# Mutations in an antibody Fv designed against a bacterial metal-sulfur cluster assembly factor

Target sequence: MDERVLDALREVIDPETGLDIVSMGLVYGAEVDGDGVRVRLTMTSAACPMGDEIVEEAEAVLARVFHDRARVDVELVWDPPWTPERMTDEARAFFGWEGE

Starting Fv, with each chain numbered sequentially: VH: EVKLLESGGGLVQPGGSQKLSCAASGFDFSIYWMSWVRQAPGKGLEWIGEIISIEGFINYTPSLKDKFIISRDNAKNTLYLQMSKVRSEDTALYYCARSSGYGLSYWGQGTTLTVSS VL: DIVMTQAAFSNPVTLGTSASISCRSSKSVNLDSRLVPFYWYLQKPGQSPQLLIYQATKLASGVPDRFSSSGSGTDFTLRISRVEAEDVGVYYCAQYYKGIYTFGGGTKLEIK

Modelled complex:
Amino acid sequence: MDERVLDALREVIDPETGLDIVSMGLVYGAEVDGDGVRVRLTMTSAACPMGDEIVEEAEAVLARVFHDRARVDVELVWDPPWTPERMTDEARAFFGWEGE
Amino acid sequence: EVKLLESGGGLVQPGGSQKLSCAASGFDFSIYWMSWVRQAPGKGLEWIGEIISIEGFINYTPSLKDKFIISRDNAKNTLYLQMSKVRSEDTALYYCARSSGYGLSYWGQGTTLTVSS
Amino acid sequence: DIVMTQAAFSNPVTLGTSASISCRSSKSVNLDSRLVPFYWYLQKPGQSPQLLIYQATKLASGVPDRFSSSGSGTDFTLRISRVEAEDVGVYYCAQYYKGIYTFGGGTKLEIK
């Protein structure tokens, strides 16, 4: 995944935990191609309209950081389902899901 | 407006079982982590455990792990605490609270469980 | 096993003066963490607890700026400037570590 895109997405906070969406393992894809930035995000549960707010926040951050790109595409995806294993090692240790 | 309403307390015989409920409204329950906390009469707060946004992932205070079962039903916006083999020291006011990295930011009013000897 | 130690009572204070409440943790809190896992809660008489301070120093929503908190990893102090009658209650410190919250025993604020 593109590191500059990931660095920008660390400003986007998961309201559930207070941790950024990258540490939570919610970013499934982050690429820069030609004119655009493409991001695929998920949520910890599929039943939530809050996903639209997270997508909008990610779009706003990326539009600001990549203001020189023609397109910013942020897509909400559900496959594979999120589990605590997708968190960073530090986040898992913090929340007590060690050994994953 | 965030609201948490506990229910299911009351009088229970020693050795019995009880299931407490916490009804949530005013927020998207399905993405928030939830905790149970109890307070015995005249005593301090005791955190019981926390369940994440999906079923099957629960942390408990270690000394309480075999006594309580936390579960949730996201379709009903409800958190549960199942208790078994209750004893007089389980007499307490039981709170549910919304958990986050910011702490336990919203609390219900509590429901009282009384275990008579 | 984490222990959070508080005195059961504060020194009684006169309305309008400052109060301090201390908390000691057996496990040092990482103050450089993004989510500093130390909190203060207030339980007013007859009420549910309320979050007062999160991330060791940040005021929760609606908490007046006469409340402040500082600490050094194992020793934390909540200060209340200009104590008001509605500040009466029991103050709990708490730490979150590896998925487990641990509360202190609570300190009752007394007014002369």

All structures and outcomes here were computed, with a model's interface score standing in for any laboratory measurement.

## Step 1: heavy I58L, light L35Y and P37D

Heavy I to L at position 58, with light L to Y at position 35 and P to D at position 37, was far inferior to the starting baseline by the score. Heavy I58 had only grazed target W97, whereas light L35 and P37 in CDR-L1 had both rested against target F94. No reliable pose emerged, but extra bulk and a charge plausibly suited that nonpolar surface poorly.

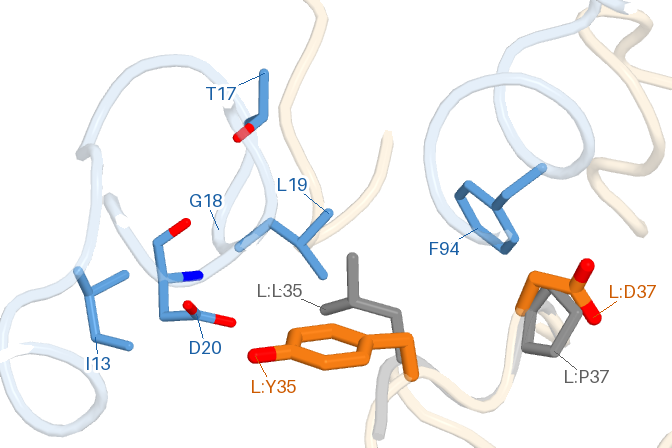
Light L35Y and P37D near target L19 and F94, with old side chains gray, new ones orange and target residues blue. Here and below, any dashes link polar atoms that lie close in one sampled model; the discussion ignores those that don't recur across predictions.

## Step 2: heavy F57M, light Y97D

Changing heavy F to M at position 57 and light Y to D at position 97 was predicted to diminish binding sharply. Heavy F57 in CDR-H2 had lain against target P84 and W97, while light Y97 had brushed target F94. The variant could not be placed confidently, and either lost ring might have mattered.

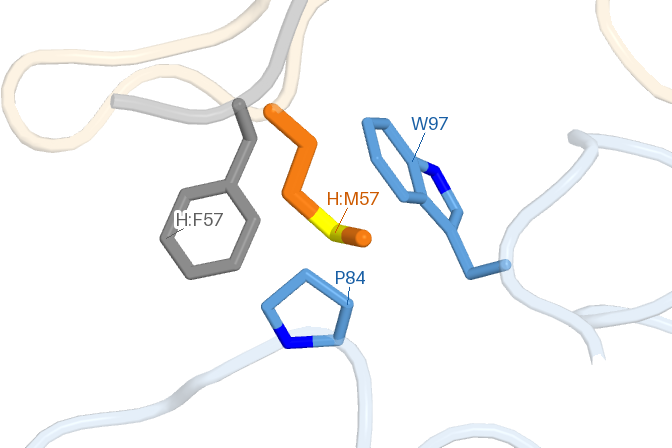
Heavy F57M beside target P84 and W97.

## Step 3: light Y96R

Light Y to R at position 96 was far inferior by the score. This CDR-L3 tyrosine had contacted target F94 and F95. A flexible, charged arginine may have covered those rings less well, although the model gave no dependable pose.

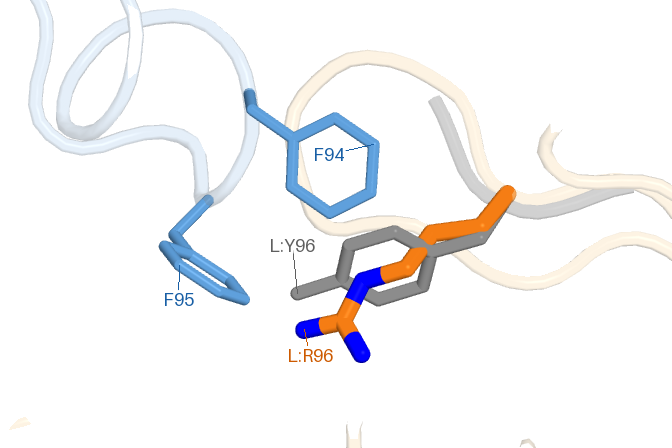
Light Y96R beside target F94 and F95.

## Step 4: heavy G101A

A large drop in binding was predicted for heavy G to A at position 101. The CDR-H3 glycine had formed a backbone hydrogen bond with target T17. The variant's placement was uncertain, but an added methyl group may have crowded this close approach.

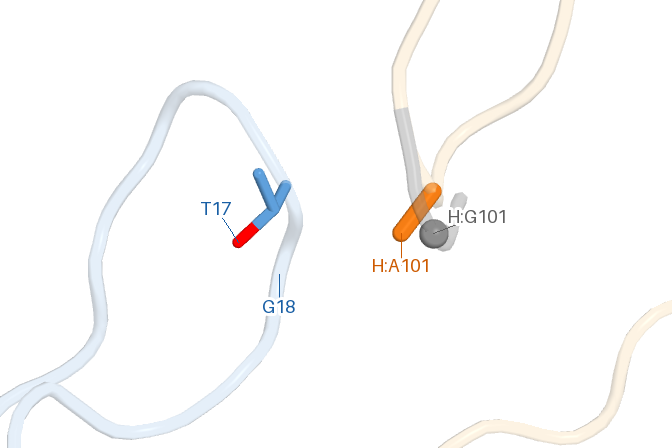
Heavy G101A near target T17 and G18.

## Step 5: light K98R

Light K to R at position 98 was about level with the baseline by the score and was not kept. Both side chains formed a salt bridge with target E98, and the backbone hydrogen bond to target F94 persisted. Either positive residue apparently served.

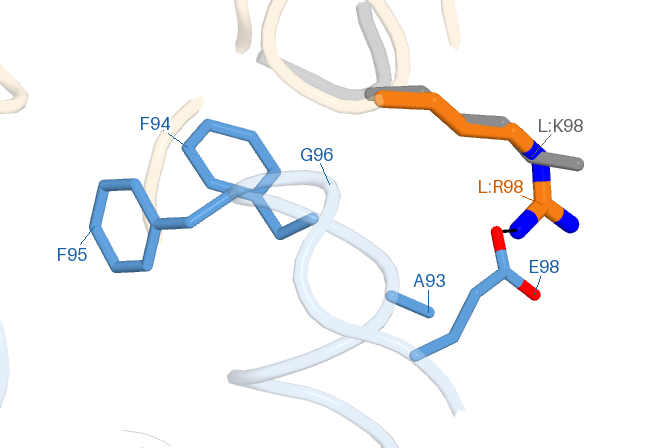
Light K98R near target F94 and E98.

## Step 6: heavy E55L, light L35I

Heavy E to L at position 55, paired with light L to I at position 35, was predicted to boost binding and became the baseline. Heavy E55 in CDR-H2 had lacked a stable contact, whereas leucine nestled against target P84, M87, F95 and W97, a nonpolar patch suited to an uncharged side chain. Light I35 kept the contact with target L19 but gave up G18 and F94.

The pose shifted, bringing heavy I54 onto target T44 and heavy S100 and G101 onto target E16, while heavy I31, Y32 and I52 each lost a contact. The leucine was a plausible source of the gain, but neither mutation was tested alone.

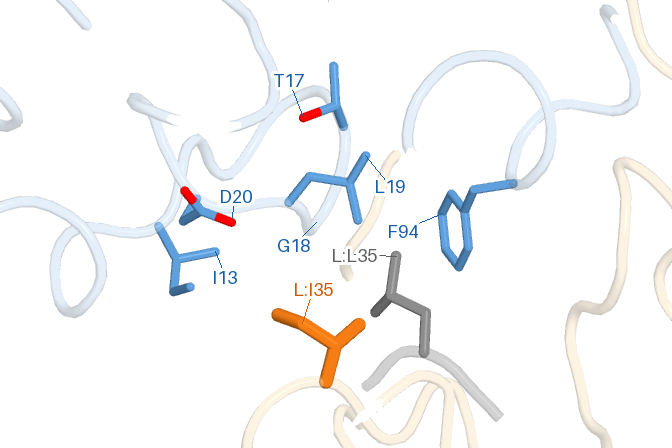
Light L35I near target G18, L19 and F94.

## Step 7: heavy L55Y, light R34Y

Heavy L to Y at position 55 with light R to Y at position 34 proved far inferior by the score. Heavy L55 had occupied the nonpolar patch, and light R34 had by then been hydrogen-bonded to the backbone of target R10. Tyrosine may have been too bulky for the patch or unable to replace that bond; no trustworthy pose was available to tell.

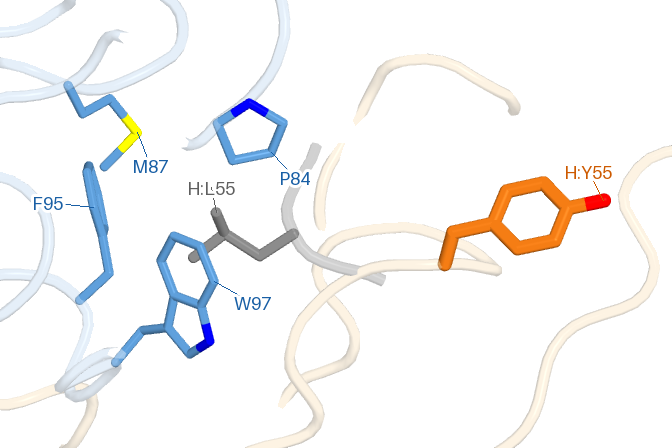
Heavy L55Y among target P84, M87, F95 and W97.

## Step 8: heavy Y102R

Heavy Y to R at position 102 was superior by the score and was carried forward. The CDR-H3 arginine preserved tyrosine's contact with target P15 and added a salt bridge to target E53. That charge pairing probably outweighed the loss of a hydrogen bond between heavy W33 and target E16.

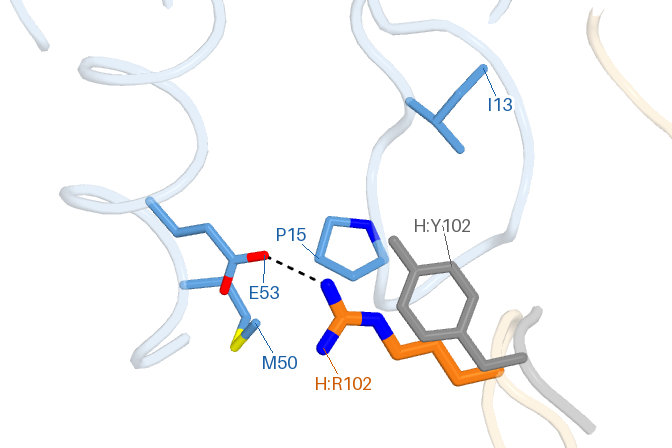
Heavy Y102R near target P15 and E53.

## Step 9: heavy D28T, light Y96R

Together, heavy D to T at position 28 and light Y to R at position 96 were predicted to diminish binding. Heavy position 28 lost only a marginal contact with target A47. Light R96 stayed against target F94 and hydrogen-bonded to its backbone, but no longer reached F95. Heavy R102 also lost its salt bridge, and light D32 approached the like-charged target E90, possibly adding to the cost.

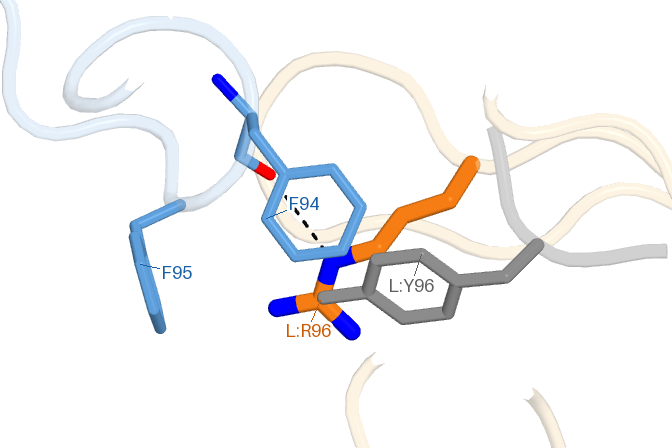
Light Y96R next to target F94 and F95.

## Step 10: heavy S53P and R102Y

By the score, heavy S to P at position 53 with heavy R to Y at position 102 was far inferior. The restored tyrosine touched target P15 but could not form the salt bridge to E53. Heavy position 53 had no stable contact before or after, yet its neighbors I52 and I54 lost target F95 and W82, respectively, suggesting that proline disturbed CDR-H2.

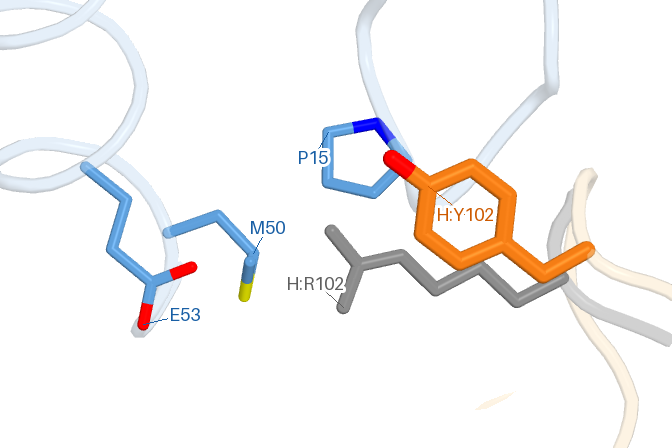
Heavy R102Y near target P15 and E53.

## Step 11: heavy R102P, light R34S

Heavy R to P at position 102 and light R to S at position 34 were jointly predicted to diminish binding greatly. Heavy R102 had paired with target E53, and light R34 had reached target R10 and E11. The model settled on no clear pose, but both replacements were short, uncharged and unlikely to reproduce those contacts.

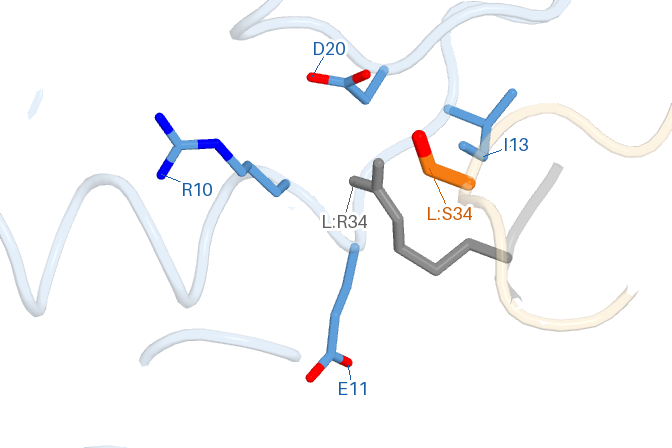
Light R34S near target R10 and E11.

## Step 12: heavy G101P, light I35L

The variant with heavy G to P at position 101 and light I to L at position 35 was far inferior by the score. Proline, which has no backbone NH, traded glycine's hydrogen bonds to target P15 and E16 for packing against T17, G18 and F94. Light L35 kept target L19 and exchanged I13 for F94. The pose moved and heavy L55 lost target W97, so the new packing apparently failed to offset the losses.

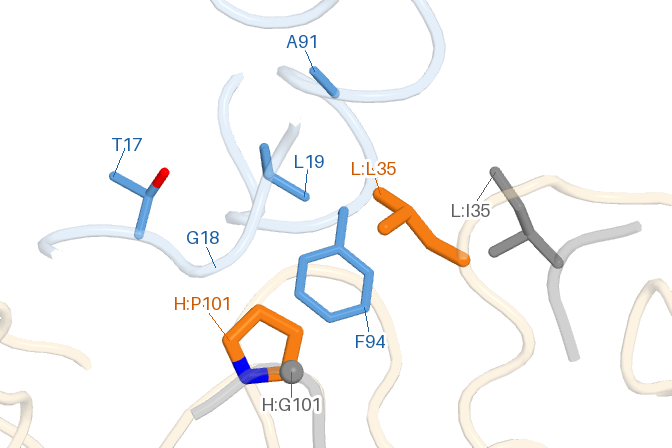
Light I35L and heavy G101P near target T17, G18, L19 and F94.

## Step 13: heavy G101A and R102Y, light I100V

Heavy G to A at position 101, heavy R to Y at position 102 and light I to V at position 100 were predicted to diminish binding severely. The heavy pair had supplied backbone bonds to target P15 and E16 and the salt bridge to E53, whereas light I100 had no lasting contact. Disruption of CDR-H3 seemed the likelier cause, though the pose was unresolved.

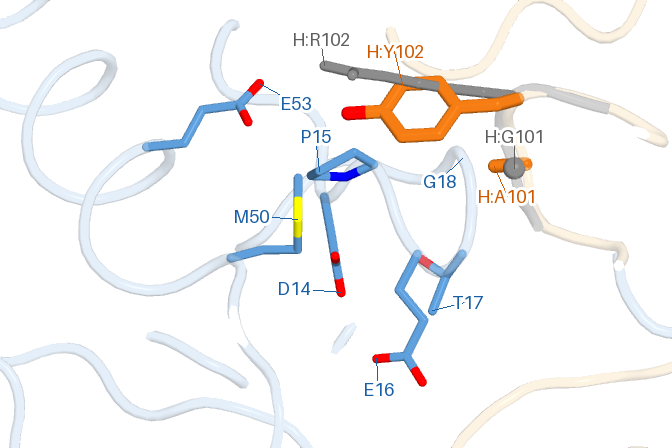
Heavy G101A and R102Y near target P15, E16 and E53.

## Step 14: heavy W33K and I54L, light K98W

Combining heavy W to K at position 33, heavy I to L at position 54 and light K to W at position 98 was far inferior by the score. Heavy W33 in CDR-H1 had covered target T17 and F95, heavy I54 had met target T44 and W82, and light K98 had a backbone bond to target F94. Without a credible pose, a charge beside target F95 was only one possible explanation.

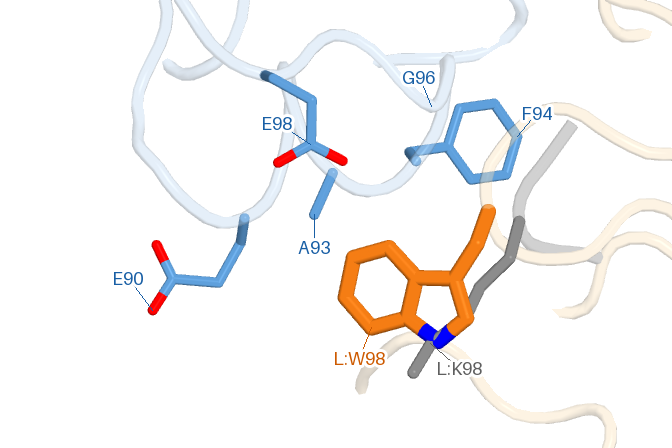
Light K98W near target F94 and E98.

## Step 15: light Y96F and G99L

Light Y to F at position 96 with light G to L at position 99 was predicted to diminish binding markedly. Phenylalanine retained the kind of ring that had met target F94 and F95. Leucine added bulk where glycine had bonded to the target F94 backbone, making it the stronger suspect, but no firm pose confirmed this.

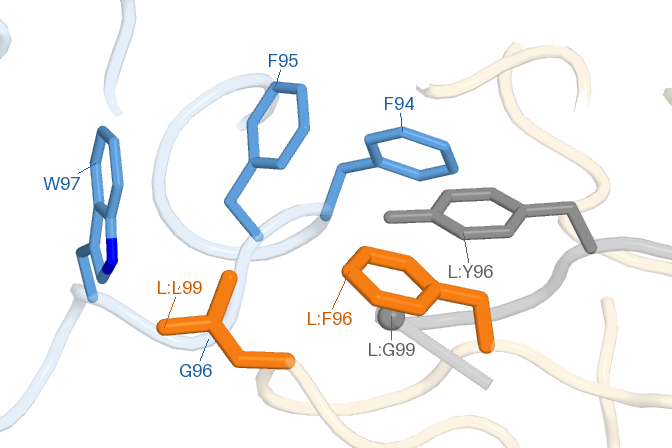
Light G99L and Y96F near target F94 and F95.

## Step 16: heavy W33Y and N59M, light P37Y

Heavy W to Y at position 33, heavy N to M at position 59 and light P to Y at position 37 scored as far inferior, with no reliable pose. Heavy W33 and N59 had engaged target F95, and light P37 target F94. Methionine could not replace asparagine's hydrogen bond to the target backbone, and tyrosine may have crowded the space proline had filled.

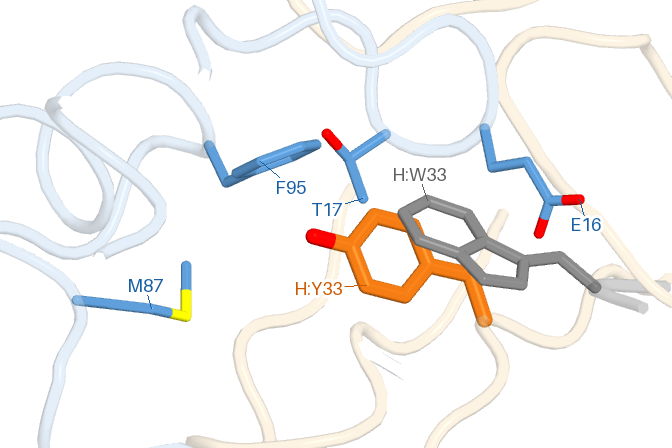
Heavy W33Y near target T17 and F95.

## Step 17: light Y96R

Light Y to R at position 96, alone on the step 8 baseline, was inferior by the score. Arginine again gained a bond to the target F94 backbone and lost F95, while heavy G101 exchanged its backbone bond to target P15 for one to T17. The resemblance to step 9 suggested that this mutation explained much of that decline.

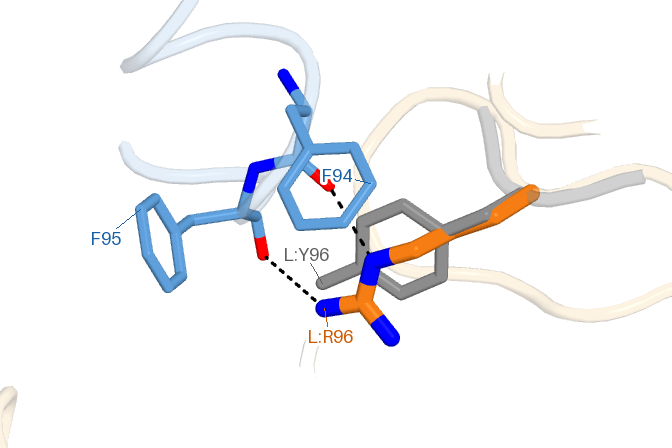
Light Y96R alongside target F94 and F95.

## Step 18: heavy W33M and G101A, light Y96R

Heavy W to M at position 33, heavy G to A at position 101 and light Y to R at position 96 were together predicted to boost binding and were kept. In a shifted pose, heavy M33 retained target F95 but released T17. Heavy A101 made its backbone bond to target T17 instead of P15 and E16, and packed against G18, L19 and F94. Light R96 again bonded to the target F94 backbone and left F95.

Both the alanine and the arginine had been inferior as single mutations on earlier baselines. The slimmer methionine may have allowed a pose that accommodated them, but no variant isolated its effect.

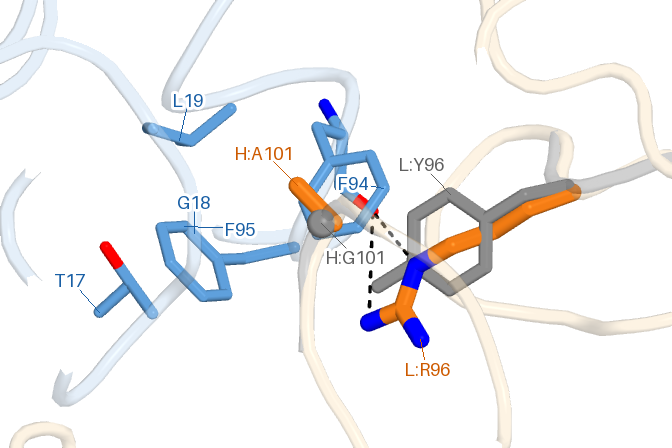
Heavy G101A and light Y96R near target T17, G18, L19, F94 and F95.

## The final design

The step 18 design was the best overall, far superior to the start by the score and with a confidently predicted interface. It carried heavy M33, L55, A101 and R102 and light I35 and R96.

Final sequence: VH: EVKLLESGGGLVQPGGSQKLSCAASGFDFSIYMMSWVRQAPGKGLEWIGEIISILGFINYTPSLKDKFIISRDNAKNTLYLQMSKVRSEDTALYYCARSSARGLSYWGQGTTLTVSS VL: DIVMTQAAFSNPVTLGTSASISCRSSKSVNLDSRIVPFYWYLQKPGQSPQLLIYQATKLASGVPDRFSSSGSGTDFTLRISRVEAEDVGVYYCAQRYKGIYTFGGGTKLEIK

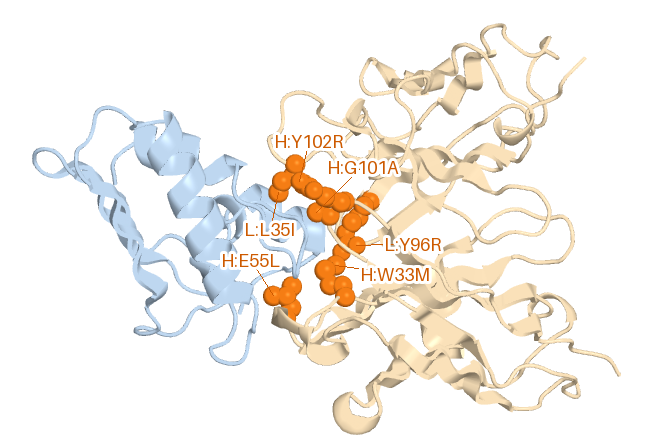
The final complex, with the target pale blue, the binder pale orange and side chains that differ from the start as orange spheres.

## What the predictions favored for this target

The modelled interface centered on the helical target residues F94 and F95. The predictions favored nonpolar side chains around them: light I35 and P37 and heavy A101 at F94, and heavy M33, I52 and L55 at F95. Heavy L55 and F57 extended this cover to target W97, and L55 to target P84.

Hydrogen bonds to the target backbone complemented the packing, from heavy N59 to F95, light R96 and G99 to F94, and heavy A101 to T17. Arginine was preferred to tyrosine at heavy position 102, although its salt bridge to target E53 was not among the final contacts.

The predictions argued against enlarging heavy L55 or light P37 and G99, and against proline at heavy positions 53, 101 and 102, though these changes were tested only in combinations. They favored heavy A101 and light R96 only together and alongside heavy M33, so neither should be expected to help alone.